# Side-chain swaps in a nanobody against a tetratricopeptide repeat protein

The target is tetratricopeptide repeat protein 12-like isoform X2 from *Diaphorina citri*, possibly just one domain of it.

Target sequence: MMYDFMRSVEIDAMRRFEERKARQDIADHFKANGNKAFQSGQYEAALVQYDKAIEQVRDSPVLYTNRALTLLHLQLYDPVLPDCDKALRLDEDNMKAHLYKARAMHNLGQREEAKEYIRELVEKYPTRRKLVENYTQAFEQE

Starting nanobody, numbered sequentially along the chain: DVQLQESGGGLVQAGGSLRLSCAASGSGGKIHGMGWWRQAPGKEREFVARITNRGITKLADSVKGRFTISIDSAENTLALQMNRLKPEDTAVYYCFAILDRTYWGQGTQVTVSS

This is the structural model for those sequences.
Amino acid sequence: MMYDFMRSVEIDAMRRFEERKARQDIADHFKANGNKAFQSGQYEAALVQYDKAIEQVRDSPVLYTNRALTLLHLQLYDPVLPDCDKALRLDEDNMKAHLYKARAMHNLGQREEAKEYIRELVEKYPTRRKLVENYTQAFEQE
Amino acid sequence: DVQLQESGGGLVQAGGSLRLSCAASGSGGKIHGMGWWRQAPGKEREFVARITNRGITKLADSVKGRFTISIDSAENTLALQMNRLKPEDTAVYYCFAILDRTYWGQGTQVTVSS
Repeated sequence: MMYDFMRSVEIDAMRRFEERKARQDIADHFKANGNKAFQSGQYEAALVQYDKAIEQVRDSPVLYTNRALTLLHLQLYDPVLPDCDKALRLDEDNMKAHLYKARAMHNLGQREEAKEYIRELVEKYPTRRKLVENYTQAFEQE
Repeated sequence: DVQLQESGGGLVQAGGSLRLSCAASGSGGKIHGMGWWRQAPGKEREFVARITNRGITKLADSVKGRFTISIDSAENTLALQMNRLKPEDTAVYYCFAILDRTYWGQGTQVTVSS
């Protein structure tokens, strides 16, 4: 009785692990395709592939930041914000997500909000000041 | 979910014009952008044009100066005006819309004869 229960729990745990591994493998395939398309400047194709990767795996910050950057290249700024927010819920220190969010806010006309966000970012991550300043300088003309 | 219905495809002589339309319907939330891809027989799909809900457009180099993209945001209707058509423009044209993910239409055939 006790051994049968414990074996059933172990079998269920192994099944869930294998199912997650399978979804991760599928997501990695779509991510790789998205990366190839992105590197070729085919941002609409990259977006499709990252969408498919996220459908399989919803807890990878890198998939959301990859999609956010793709959306920035497409000049689709509104949906950048929820992708960055998702990445930050998964990893609050994700600098790409922070910078992409500020860039989207800037391009949406939320200039004062973007400035305050950047100021707070430098204050929280002072060792990243140069990175933040360089990226901000690159997009402030947008 | 959002449904996309393309129309306006057909057969046209080289040098002629066609206007494609794509109507979006359903309960999918805010449409952030729409556009067109095409796929010629035996070739990979390629980007044609997109427009954002803020009116920002992008066209593929192969169609710049010949194609114009527009959207009526009140009716969620996308249009692609195709002028000075060439045989190499022959393809199935797919409408896409970007919301929480990318949605695709069924495609409409454009055939440009010499």

Every structure and binding change described here is a computational prediction, unconfirmed by measurement.

## The CDR loops and the target's leucines

The first candidate swaps isoleucine 98 to phenylalanine in CDR3. The predicted outcome is a large gain of affinity. Ile98 rests against the target's Leu47 and Leu76, whereas Phe98 keeps Leu47 and trades Leu76 for Arg67, Leu71 and Pro79. The broad ring probably fills this mostly nonpolar patch better, outweighing the loss of binder Arg101's salt bridge to target Glu55. This becomes the parent, the best design so far, on which further swaps are made.

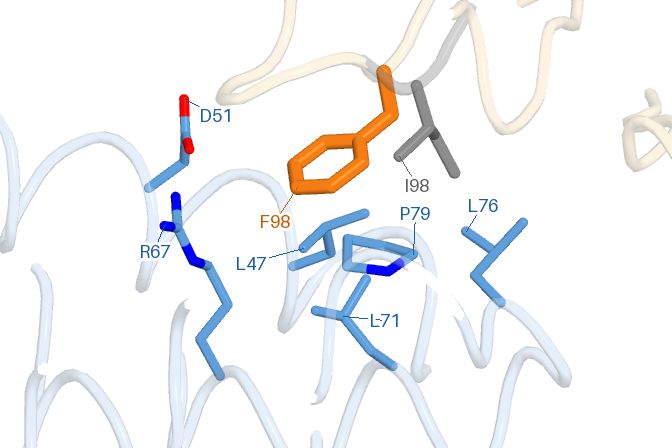
Isoleucine 98 to phenylalanine, with the old side chain gray, the new one orange and target residues, including Leu47, Arg67, Leu71 and Pro79, blue. Only one of the repeated predictions is pictured each time, with dashes for its possible hydrogen bonds; some don't hold up in repeat predictions, and the text doesn't count them.

Next come lysine 30 to phenylalanine, asparagine 53 to isoleucine, isoleucine 56 to methionine and aspartate 100 to tryptophan. This candidate may well bind far less tightly than the parent. No reliable binding arrangement emerges, so its contacts are unknown. In the parent, Lys30 in CDR1 pairs with target Asp78, which phenylalanine cannot do, but any of the swaps could be responsible.

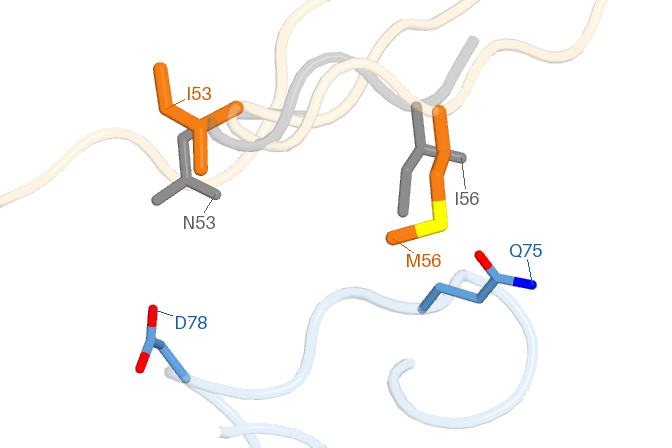
Isoleucine 56 to methionine and asparagine 53 to isoleucine, with target Gln75 and Asp78.

With threonine 52 to tyrosine and phenylalanine 98 to valine, computed affinity worsens sharply. Tyr52 in CDR2 adds target Leu74 to its Leu76 contact, while binder Arg50 loses its hold on Leu74. Val98 reaches only target Leu76, vacating the patch the ring covered, which is a likely cost. The parent stays.

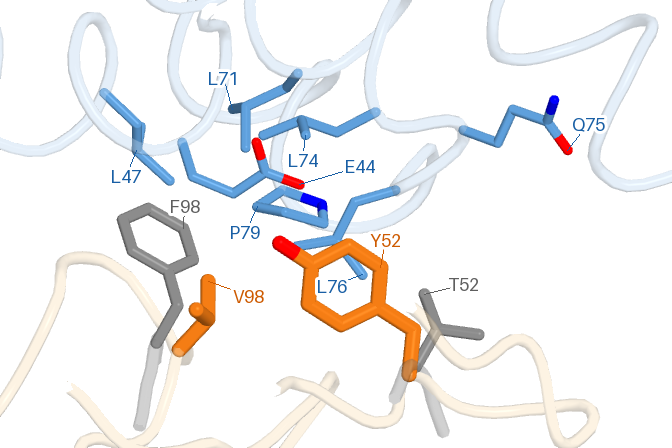
Phenylalanine 98 to valine and threonine 52 to tyrosine, with target residues including Leu47, Leu71, Leu74 and Leu76.

The binder bearing leucine 99 to serine is predicted to perform like the parent. Either side chain only grazes target Pro79, so this CDR3 position seems to contribute little. Binder Arg101 regains its bridge to target Glu55 without evident benefit, and the swap is not kept.

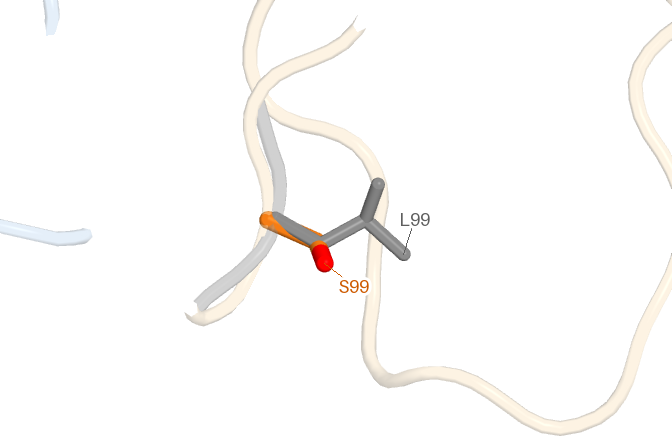
Leucine 99 to serine, with no target residue near enough to be drawn.

## Around the target's Glu44, Asp51 and Asp78

This candidate combines histidine 32 to aspartate, arginine 54 to isoleucine, lysine 58 to arginine and leucine 99 to tryptophan. The prediction is a large loss of affinity. The complex cannot be modelled with confidence. In the parent, His32 lies against target Pro79 and the other three positions are marginal. An aspartate so near target Asp78 might be repelled, though that swap is not isolated.

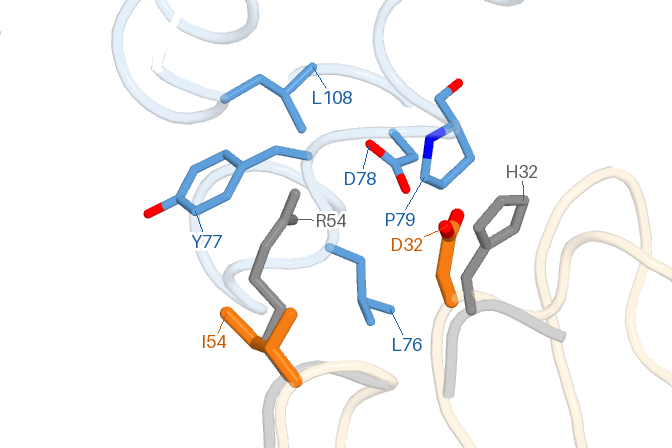
Histidine 32 to aspartate and arginine 54 to isoleucine, overlaid on the parent's pose near target Asp78, Pro79 and Leu108.

Swapping arginine 50 to lysine and threonine 52 to isoleucine, both in CDR2, may well weaken binding greatly. Lys50 preserves the salt bridge to target Glu44 but lacks arginine's packing and backbone hydrogen bond at target Leu74. Ile52 adds target Gln75 to Leu76, while binder Ile56 loses Gln75 and Phe98 loses target Arg67. Keeping the charge is apparently not enough for this pair, and the parent stands.

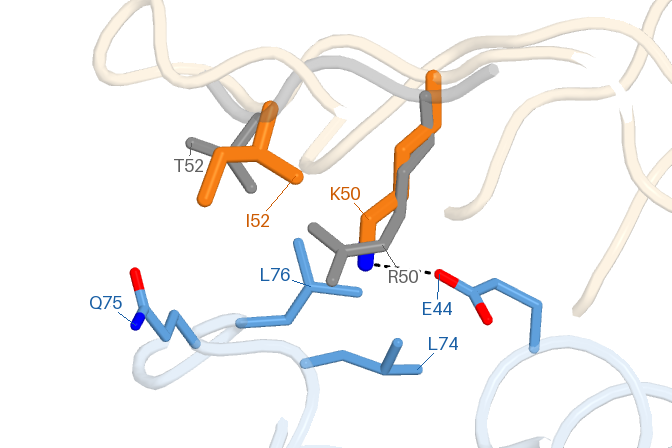
Arginine 50 to lysine and threonine 52 to isoleucine, with target Glu44, Leu74, Gln75 and Leu76.

Now take histidine 32 to asparagine, phenylalanine 98 to isoleucine, arginine 101 to lysine and threonine 102 to methionine. Modelled affinity falls steeply. Ile98 retreats to the target's Leu47 and Leu76. Met102 gains nonpolar contact with target Leu47 and Val48 but lacks threonine's hydroxyl, so only its backbone still bonds to target Asp51. Asn32 stays on target Pro79, and Lys101 remains peripheral. The lost ring and hydroxyl are both plausible causes.

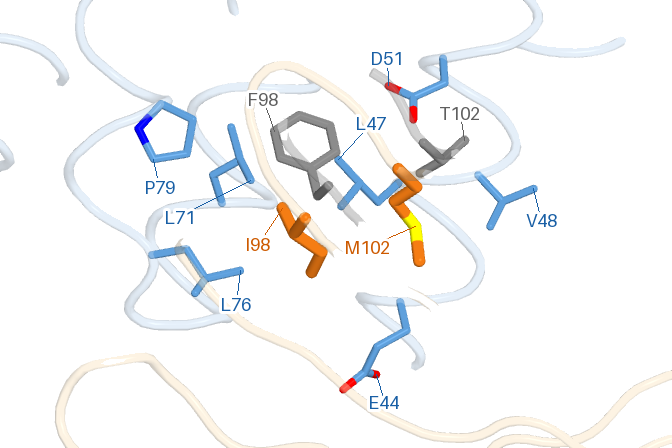
Phenylalanine 98 to isoleucine and threonine 102 to methionine, with target residues including Leu47, Val48, Asp51 and Leu76.

A binder carrying histidine 32 to threonine and arginine 54 to glutamine is expected to fall far short of the parent. Thr32 touches the target's Asp78 as well as Pro79, and Gln54, like the arginine before it, only skims the target. These contacts do not explain the drop.

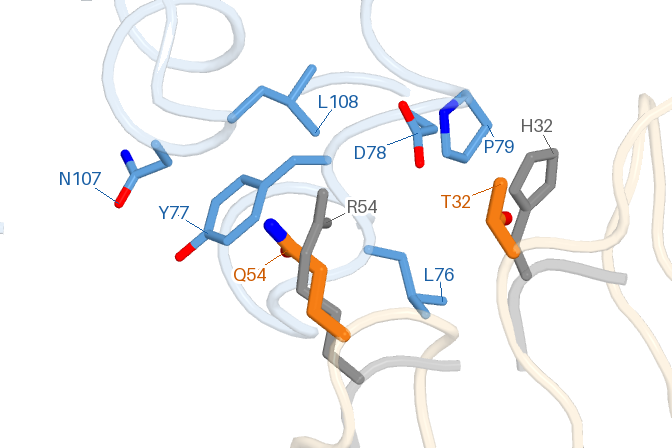
Histidine 32 to threonine and arginine 54 to glutamine, with target residues including Asp78, Pro79, Asn107 and Leu108.

## The target's Gln75–Leu76 loop and its surroundings

The next candidate has glycine 33 to alanine and isoleucine 56 to lysine. The predicted outcome is a gain of affinity. Gly33 in CDR1 hardly reaches target Leu76, but alanine's methyl group settles against it. Lys56 gives up isoleucine's contact with target Gln75 and finds no stable partner. Binder Lys58 gains a salt bridge to target Glu44, while binder Arg50 lets go of target Leu74. Filling a small gap beside Leu76 may help, although the swaps are not tested separately. Both pass into the new parent.

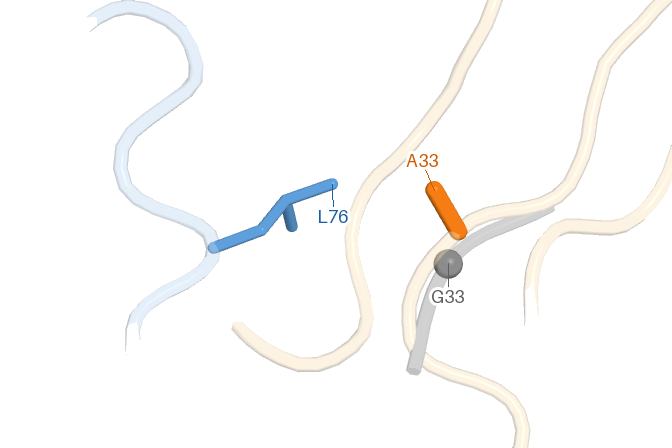
Glycine 33 to alanine, with target Leu76.

With lysine 30 to histidine and arginine 50 to lysine, the candidate may well bind much more weakly than this parent. Lys50 keeps the same contacts with target Glu44. His30, shorter and mostly uncharged, loses the salt bridge to target Asp78. That is the more visible cost, though both candidates with Lys50 fare poorly.

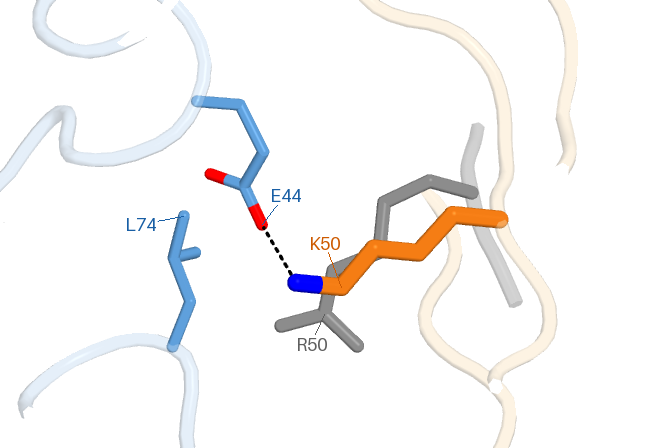
Arginine 50 to lysine, with target Glu44 and Leu74.

For histidine 32 to asparagine with phenylalanine 98 to isoleucine, computed affinity is much worse. Asn32 keeps target Pro79 but loses Asp78, and Ile98 exchanges target Leu71 and Pro79 for Leu76. This pair is enough for a large predicted loss even with binder Arg101 and Thr102 intact.

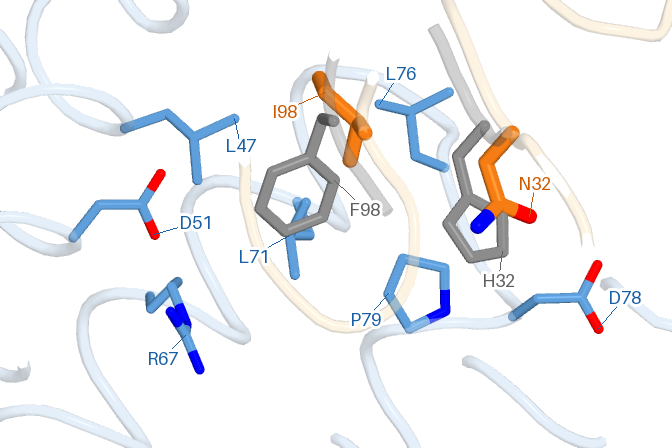
Phenylalanine 98 to isoleucine and histidine 32 to asparagine, with target residues including Leu47, Leu71, Asp78 and Pro79.

The binder bearing threonine 52 to tyrosine and phenylalanine 98 to valine, now built on the Ala33–Lys56 parent, is predicted to underperform it badly. This time no dependable pose is found. The result fits a need for the ring on the target's Leu47, Leu71 and Pro79, although Tyr52 may share the blame.

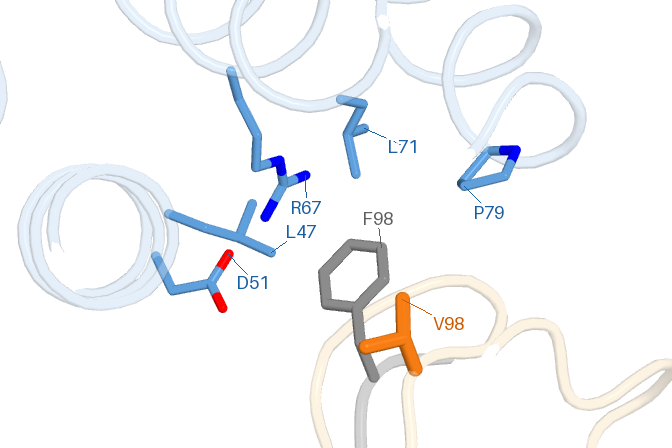
Phenylalanine 98 to valine, with target residues including Leu47, Leu71 and Pro79.

## The target's Asp78 and Pro79

Next are histidine 32 to arginine and threonine 102 to lysine. The prediction is a large loss of affinity. In the parent, His32 sits against target Asp78 and Pro79, and Thr102 hydrogen-bonds to target Asp51. Positive charges near these aspartates look attractive, yet the candidate yields no trustworthy complex. The long side chains may not fit.

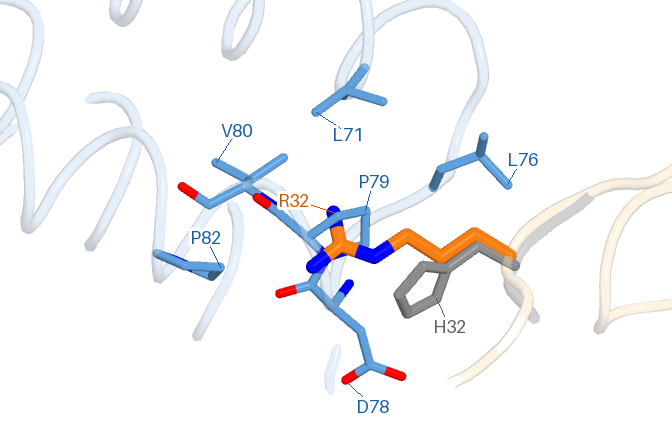
Histidine 32 to arginine, overlaid on the parent's pose near target residues including Leu76, Asp78 and Pro79.

Taken alone, histidine 32 to phenylalanine may well make binding far weaker. The new ring contacts the same target residues, Asp78 and Pro79, but the salt bridges around it shift. Binder Lys30 loses target Asp78 and binder Arg50 loses target Glu44, while binder Arg54 and Arg101 pick up target Asp78 and Glu55. The lost bridges presumably matter more, and the parent is unchanged.

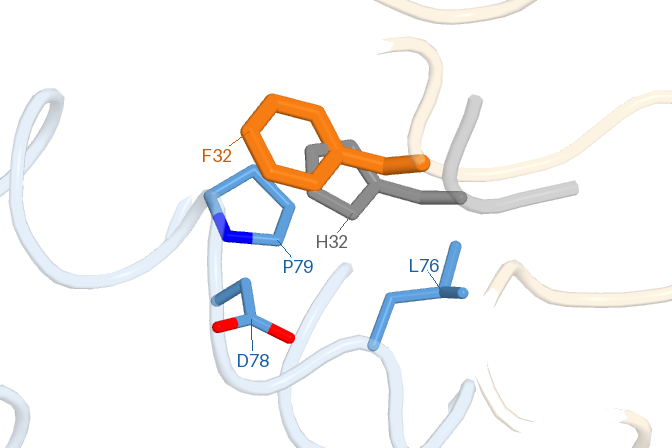
Histidine 32 to phenylalanine, with target Leu76, Asp78 and Pro79.

Another candidate joins lysine 30 to arginine, histidine 32 to phenylalanine, threonine 52 to asparagine and lysine 58 to phenylalanine. Modelled affinity improves. Arg30 both lies against target Asp78 and bridges to it, and Phe32 covers Asp78 and Pro79. Asn52 keeps target Leu76 and adds a hydrogen bond to the backbone of Gln75. Phe58 trades a bridge to target Glu44 for packing against Gln75.

Elsewhere, the binder's Arg50, Arg54 and Lys56 gain polar bonds to the target's Leu74, Asp78 and Gln75, respectively. Phe32 may be tolerated here because the bridges from positions 30 and 50 survive. No single swap can be credited, and all four enter the new parent.

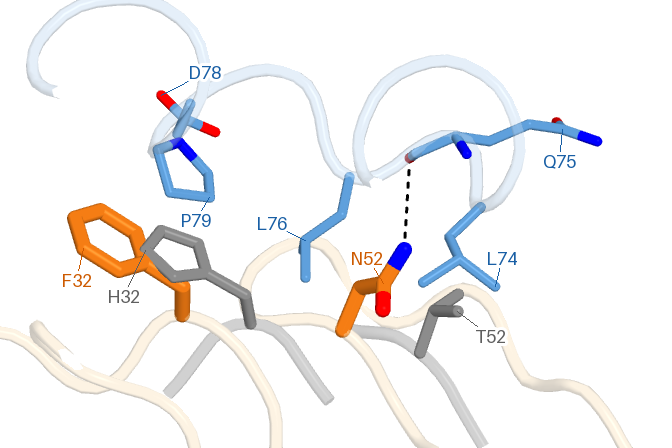
Histidine 32 to phenylalanine and threonine 52 to asparagine, with target residues including Gln75, Leu76, Asp78 and Pro79.

## The target's Gln75 and Glu55

The binder bearing phenylalanine 58 to threonine and arginine 101 to glutamate is expected to do far worse than the parent. Thr58 loses target Gln75 and only brushes Glu44. Glu101 finds a salt bridge to the target's Arg58, but puts a negative charge beside target Glu55, with which arginine pairs. Binder Ala33 also slips off target Leu76. Repulsion and lost packing could both contribute, and neither swap is kept.

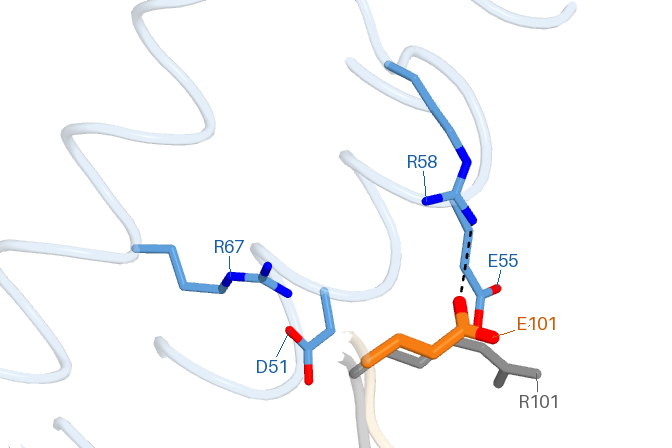
Arginine 101 to glutamate, with target Asp51, Glu55, Arg58 and Arg67.

## The complete interface

The best design carries Arg30, Phe32, Ala33, Asn52, Lys56, Phe58 and Phe98. It is predicted to bind far better than the starting nanobody, with a confidently modelled interface.

Final sequence: DVQLQESGGGLVQAGGSLRLSCAASGSGGRIFAMGWWRQAPGKEREFVARINNRGKTFLADSVKGRFTISIDSAENTLALQMNRLKPEDTAVYYCFAFLDRTYWGQGTQVTVSS

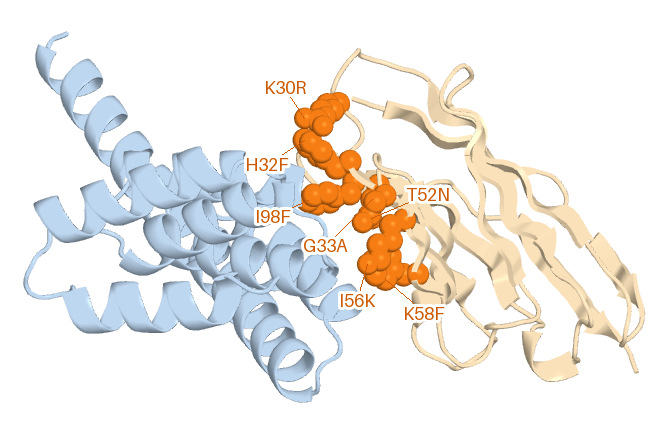
The whole final complex, with the target pale blue, the binder pale orange and side chains that differ from the start as orange spheres.

The predictions most clearly favor phenylalanine at binder position 98, against the target's Leu47, Arg67, Leu71 and Pro79. They also favor positive side chains facing the target's acidic residues, with Arg30 and Arg54 at Asp78, Arg50 at Glu44 and Arg101 at Glu55, although that last bridge comes and goes without tracking the outcome.

On the target's Gln75–Leu76 loop, the favored set is a small nonpolar Ala33, hydrogen-bonding Asn52 and Lys56, and aromatic Phe58, all supported only in combination. Binder Thr102 supplies a hydroxyl for target Asp51. The framework's Trp37, Phe47 and Trp104, never varied, cover the target's Glu44, Ala45 and Val48.

The predictions argue against smaller branched side chains at binder position 98 and, less directly, against lysine at 50, an uncharged residue at 30, a long one at 102 or an acid at 101. Position 99 tolerates serine. At position 32, they disfavor replacing histidine in every setting tried except one, in which phenylalanine arrives together with Arg30, Asn52 and Phe58.